Nanobody design against a polymerase nucleotidyl transferase domain-containing protein

The target, a polymerase nucleotidyl transferase domain-containing protein from Methylobacteriaceae, is represented by this sequence: MTTPASVAELVPATAEYPALKTLLEWIEAVYVLEDVLLFGSRAKGSADPDNDWDILVVLPDNADERLLDPLLGYETQRGSGVYADVLCSLKSEFLSDLTVANSRTRDIAGHAVCVFSR

The starting binder is a nanobody (VHH) of 123 residues: QLQLVETGGGLVKPGGSLRLSCVVSGFPVSIFWMAWVRQAPGKELEWVSSILSIVDLIYYEDSVKGRFTISTDNAKNTLYLQMSSLKPEDTAVYYCARAKPDGVTDVSYFDHWGQGTQVTVSS

Predicted complex (target, then binder):
Amino acid sequence: MTTPASVAELVPATAEYPALKTLLEWIEAVYVLEDVLLFGSRAKGSADPDNDWDILVVLPDNADERLLDPLLGYETQRGSGVYADVLCSLKSEFLSDLTVANSRTRDIAGHAVCVFSR
Amino acid sequence: QLQLVETGGGLVKPGGSLRLSCVVSGFPVSIFWMAWVRQAPGKELEWVSSILSIVDLIYYEDSVKGRFTISTDNAKNTLYLQMSSLKPEDTAVYYCARAKPDGVTDVSYFDHWGQGTQVTVSS
């Protein structure tokens, strides 16, 4: 199995989400990242208007480990105009977890869409 | 509108201290890479220090290590540079900037700049 150039190769791209504009700009300015995925009810098309946005930021494997701190994700979404759960994963950890039956990563990959790719 | 405004520069004798401030509007300093850059007369821009304050990531250029301290006051949305043990070689215009995460110590990756404040270290 060849290693994909980016996680974006594994999920569909979708139309832009205007509500995420500020959040995505801030994520791009805060993180050294490869891809940003949307998952959960908003990606499945089943969301109520009040549901939070579920975001996964895929980082290069050489990212400083302090960028994985959940506080950075929480503070990045705070004040961005939406309520979002911003999670991070290293690329290699994402790809490794895809091989684990019933992993959260495998579930995410089954319905996620790419909203930004570098 | 994004705006960065530096203050606190002035004339100081060698060995003295100054504290520079950069008041930021338009984005929260706590979650963005912020930097100080200086330009001595007739010289190129020289990166001085960078901070991502929310996770306490801080870098200094070698010649200022131990003498300069970068910090933020997130409630005031303000970036600081505390300069101590100042030398004539520190004479420069000091700029506050926001750095792209791809190059937090490389001035070519800085996307928003203040107008600068003059620091002069002279006997």

The site spans two mostly helical stretches of the target, one around W26, A29 and V30, the other from D64 to T76. In the starting design, binder P28 and F32 of the CDR1 loop lie against the first stretch, as does P101 of CDR3. Binder residues 54 to 57 of CDR2 meet the second, and binder I31 bridges the two. Numbering runs sequentially along each chain and follows no antibody scheme.

All structures and outcomes here are computed predictions, untested by experiment. Each round makes one or more replacements in the parent sequence, the best design up to that point.

Round 1. I31→F ranks lower than the parent sequence and is dropped. The isoleucine, in CDR1, fits against target V30, E75 and T76, whereas with phenylalanine the binder cannot be placed reliably. A rigid aromatic ring may be too bulky for this spot between the helices.

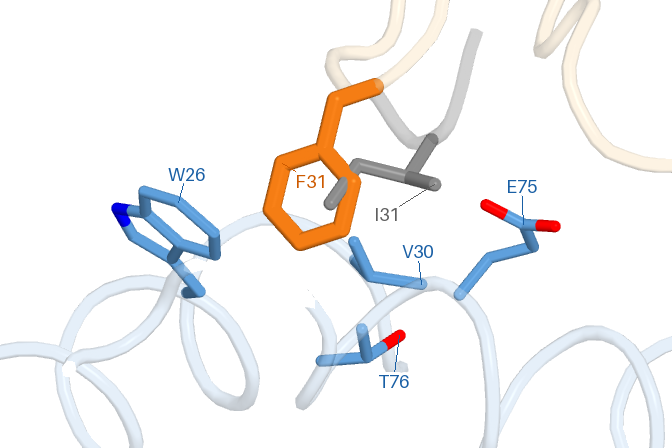
Binder I31→F beside target W26, V30, E75 and T76, with the old side chain gray, the new one orange and target residues blue. Each close-up shows one of several predicted models, with close polar atoms joined by dashes; only those that persist from model to model count as bonds in the text.

Round 2. F32→L + A99→L also ranks lower, and neither replacement is kept. In the parent sequence, binder F32 covers target W26, A29 and V30, while A99 in CDR3 only grazes target A29. The variant yields no dependable model of the complex. Losing the ring or crowding position 99 could be responsible, but the pair does not separate these possibilities.

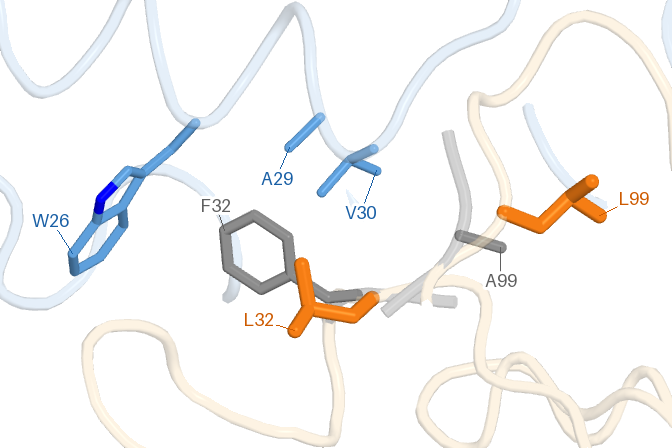
Binder F32→L + A99→L, with target W26, A29 and V30.

Round 3. L57→I + V107→P ranks higher and becomes the parent sequence. In CDR2, L57 touches target D64 and R66, and isoleucine retains only R66. Position 107, in CDR3, has no lasting contact as either residue. Elsewhere, binder V55 leaves target R66, and two hydrogen bonds appear, from binder W33 to the backbone of target V30 and from binder Y59 to target D64. Both new residues restrict backbone movement and might settle the loops, although neither can be credited alone.

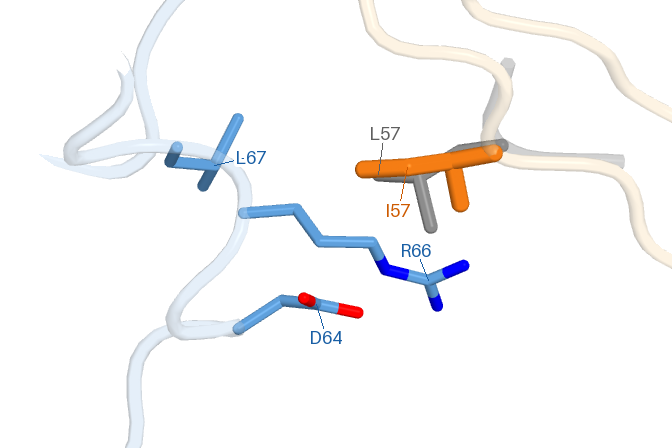
Binder L57→I near target D64, R66 and L67.

Round 4. W33→L + Y59→K leaves the ranking about level, so the parent sequence stays. Binder W33 in CDR1 and Y59 in CDR2 give up their hydrogen bonds to target V30 and D64, and their successors find no stable partner. Meanwhile binder I31 picks up target V30 and L72, and binder I54 also reaches L72. The added hydrophobic contact may offset the lost bonds, or those bonds may contribute little.

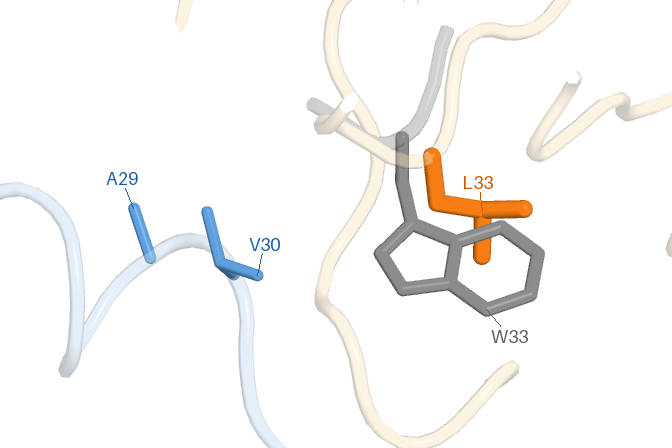
Binder W33→L, with target A29 and V30.

Round 5. With V55→Q + D102→V the design ranks far lower and is discarded. Beforehand, V55 in CDR2 rests against target D69, and D102 in CDR3 brushes target V32. Afterwards the binder's position is uncertain. One replacement puts a longer, polar side chain at the interface and the other removes a charge from its edge, and either could be costly.

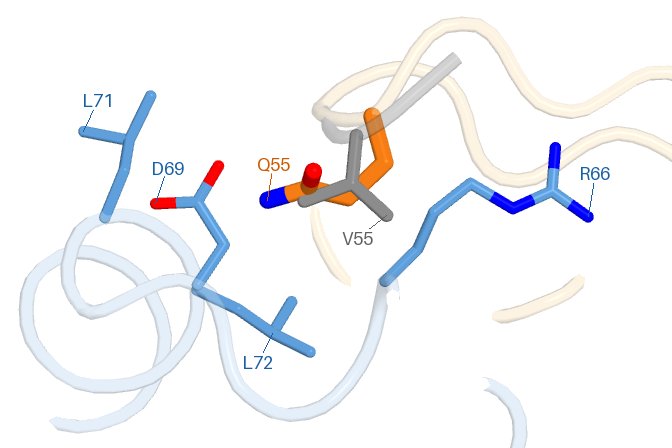
Binder V55→Q among target R66, D69, L71 and L72.

Round 6. V104→P ranks lower and is not carried forward. Neither side chain at this CDR3 position holds a contact with the target. Even so, binder W33 loses its hydrogen bond to target V30, while binder I31 gains contact with that residue. The effect is presumably indirect, with proline altering the shape of the loop.

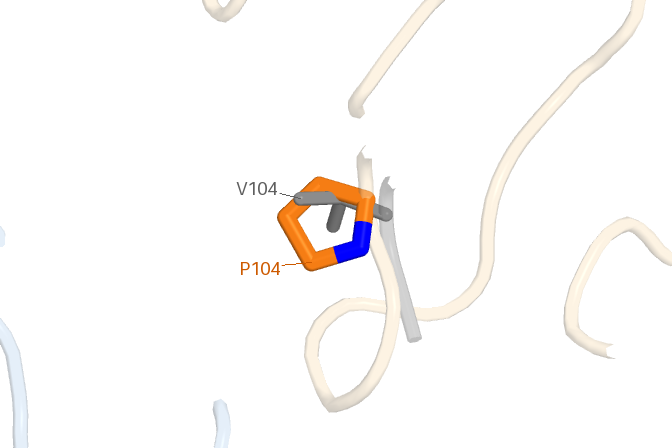
Binder V104→P, with no target residue near enough to be drawn.

Round 7. D102→E makes no appreciable difference to the ranking, and aspartate is retained. Both acids make only glancing contact with target V32. The charge is unchanged, and this peripheral position appears to have room for an extra methylene group without profiting from it.

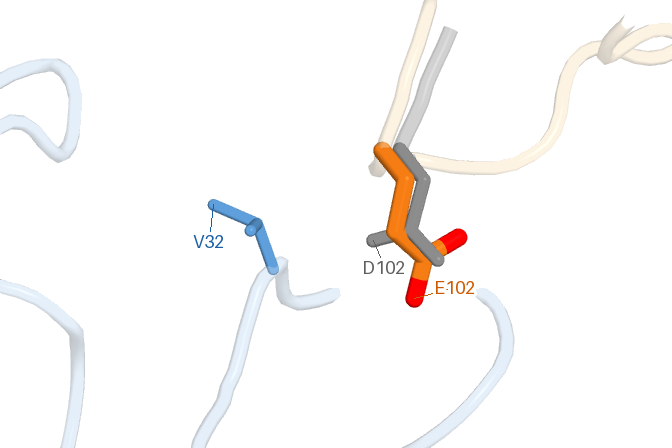
Binder D102→E next to target V32.

Round 8. P101→V ranks lower, so proline remains. The proline nestles against target A29, V30, Y31 and V32, where a helix gives way to a loop. Valine keeps the last three but trades A29 for E28. In addition, binder Y59 loses its hydrogen bond to target D64, and binder V55 regains target R66. Since valine is also small and nonpolar, the result suggests that proline's ring shape or backbone constraint matters here.

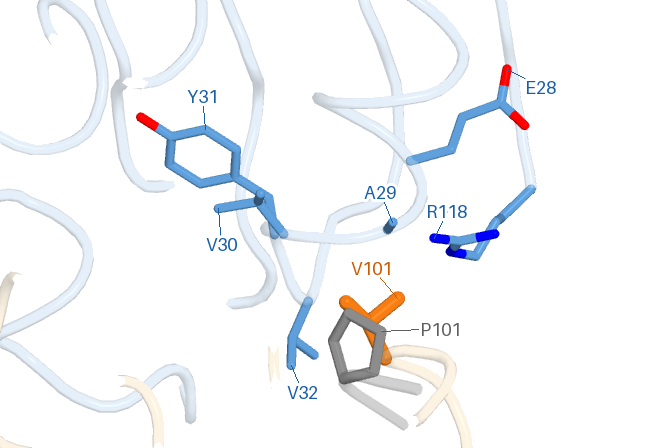
Binder P101→V, with target E28 through V32 and R118.

Round 9. F32→P ranks higher and is adopted. The phenylalanine lies across target W26, A29 and V30, whereas proline scarcely reaches A29. Binder I54 gains target L72, and binder I31 loses target E75. The local contacts do not explain the improvement. Proline might favor a useful CDR1 conformation, and an aromatic ring here is evidently dispensable in this model.

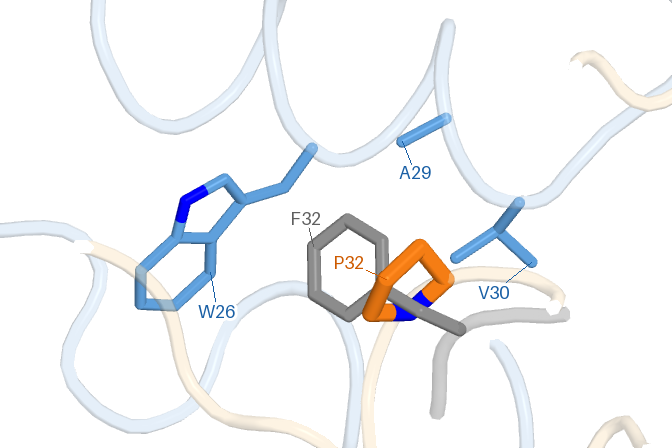
Binder F32→P facing target W26, A29 and V30.

Round 10. P32→F + L52→S + K100→R ranks higher again, and all three enter the parent sequence. The restored phenylalanine now meets target E25, W26 and A29. In CDR2, serine gives up the contact that L52 makes with target L72, while position 100 in CDR3 has no persistent contact before or after. Binder I54 extends onto target V30 and T76, and binder D56 gains a backbone hydrogen bond to target R66. Target V30 loses both its hydrogen bond from binder W33 and its contact with binder P101. A smaller residue at 52 may let I54 seat more fully, but the individual contributions are unknown.

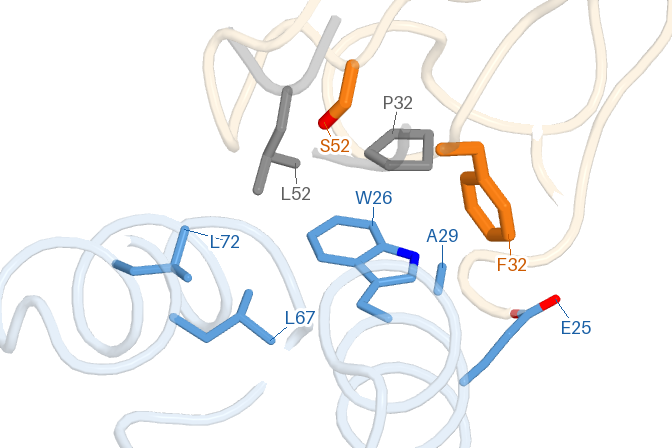
Binder P32→F + L52→S, with target E25, W26, A29, L67 and L72.

Round 11. I54→Q + P101→A ranks far lower and is rejected. Binder I54 spans target V30, L72, E75 and T76, of which glutamine keeps only L72. At binder position 101, proline's contact with target A29 gives way to alanine's with Y31. A polar amide probably suits the largely nonpolar patch between the helices poorly, though round 8 suggests that losing the proline also has a cost.

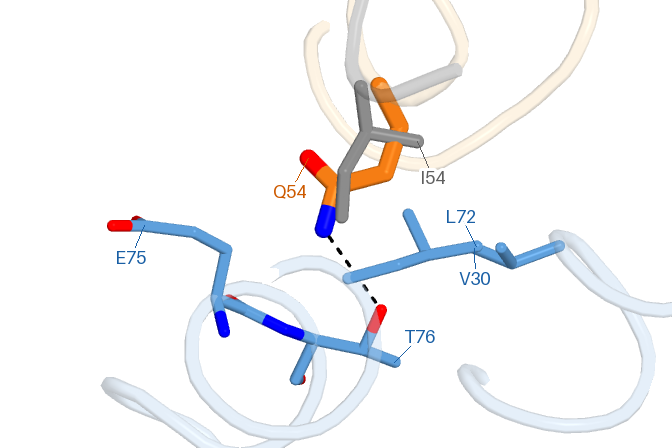
Binder I54→Q among target V30, L72, E75 and T76.

Round 12. The combination I57→E + P101→K + D102→I likewise ranks far lower, leaving the parent sequence in place. The original residues lean on target R66, A29 and V32, respectively, and no trustworthy arrangement emerges for the variant. Glutamate might seem a natural partner for target R66, but the acidic target D64 is also nearby. Placing charges at two nonpolar binder positions is a plausible cause, although the loss of binder D102 may share in it.

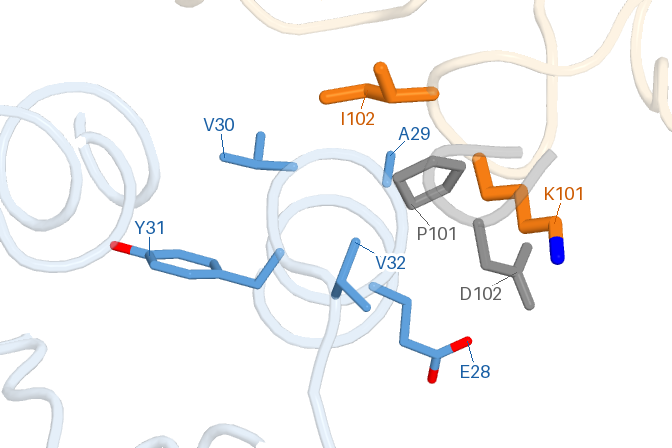
Binder P101→K + D102→I, with target E28 through V32.

Round 13. I54→Y ranks far lower, and isoleucine is kept. Tyrosine holds on to target L72 but exchanges V30, E75 and T76 for R66, and the whole binder shifts. Binder I31 moves from target W26 to V30, L72 and E75, binder F32 loses target E25, and the backbone hydrogen bond between binder D56 and target R66 breaks. This single replacement isolates the importance of position 54. The likely reason is that a large ring with a hydroxyl group cannot fit where the compact isoleucine sits.

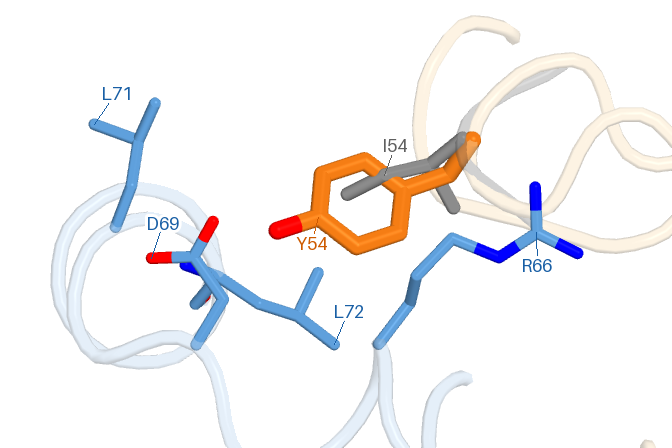
Binder I54→Y, with the old binder superposed on the new pose, near target R66, D69, L71 and L72.

Round 14. I31→M ranks about even with the parent sequence and is not adopted. By this stage binder I31 rests on target W26, and methionine does the same. A salt bridge appears between binder D102 and target R118 without lifting the ranking. Flexible methionine may be easier to accommodate than the phenylalanine of round 1, although the parent sequences differ.

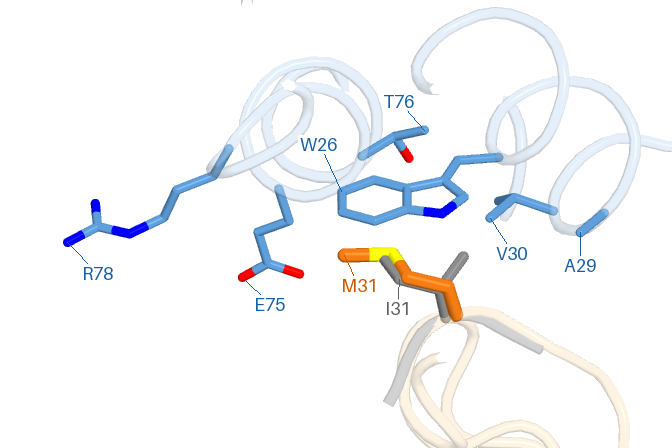
Binder I31→M, with target W26, A29, V30, E75, T76 and R78.

Round 15. D56→R ranks higher and is kept. The aspartate, in CDR2, has a backbone hydrogen bond to target R66, whereas arginine only skims that residue. These contacts do not account for the gain. One possibility is that a positive charge suits a region containing target D64, D69 and E75, though no new salt bridge is seen.

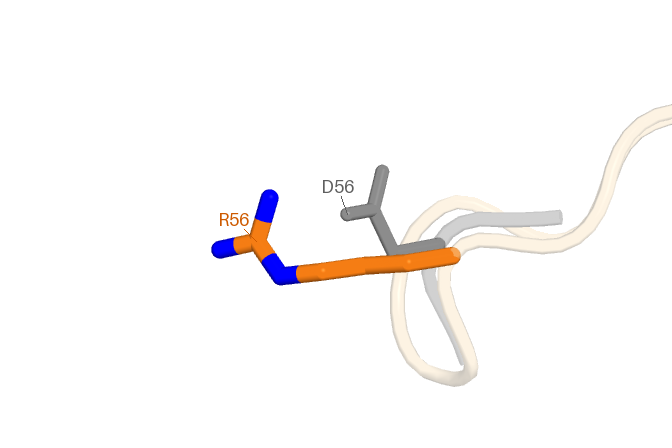
Binder D56→R, with no target residue within drawing range.

The best design overall is the product of round 15. It carries L52→S + D56→R + L57→I + K100→R + V107→P, ranks far higher than the starting design, and has a confidently predicted interface.

Its sequence is: QLQLVETGGGLVKPGGSLRLSCVVSGFPVSIFWMAWVRQAPGKELEWVSSISSIVRIIYYEDSVKGRFTISTDNAKNTLYLQMSSLKPEDTAVYYCARARPDGVTDPSYFDHWGQGTQVTVSS

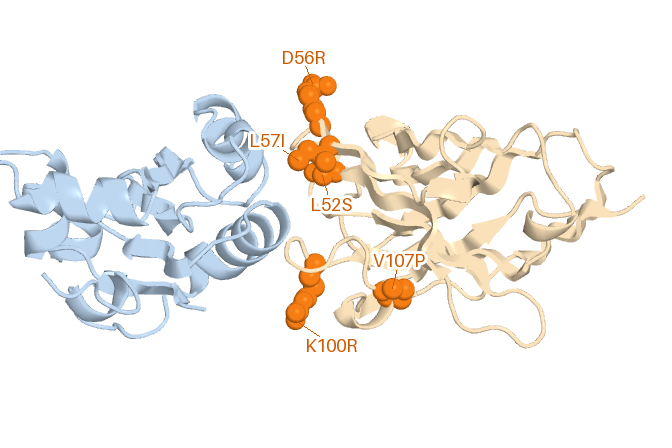
The whole final complex, with the target pale blue, the binder pale orange and side chains that differ from the start as orange spheres.

Against this target, the predictions favor a mainly nonpolar binding surface that joins the two helical stretches. The clearest preferences are for a compact aliphatic side chain at binder position 54, where isoleucine meets target V30, L72, E75 and T76, and for proline at 101, against target A29 and Y31. Binder P28, I31 and F32 gather around target W26. Position 31 accepts isoleucine or methionine, and both phenylalanine and proline at 32 occur in improved designs. On the other side, binder V55 covers target L67 and L72, and binder I57 rests on target R66. Arginine is preferred to aspartate at binder position 56, while individual hydrogen bonds and salt bridges are poor guides to the ranking.

The predictions disfavor phenylalanine at binder position 31, tyrosine at 54, valine at 101 and proline at 104. They also argue against polar or charged residues at 54, 55, 57 and 101 and nonpolar ones at 102, though that evidence comes mostly from combined replacements and is less certain for any one position.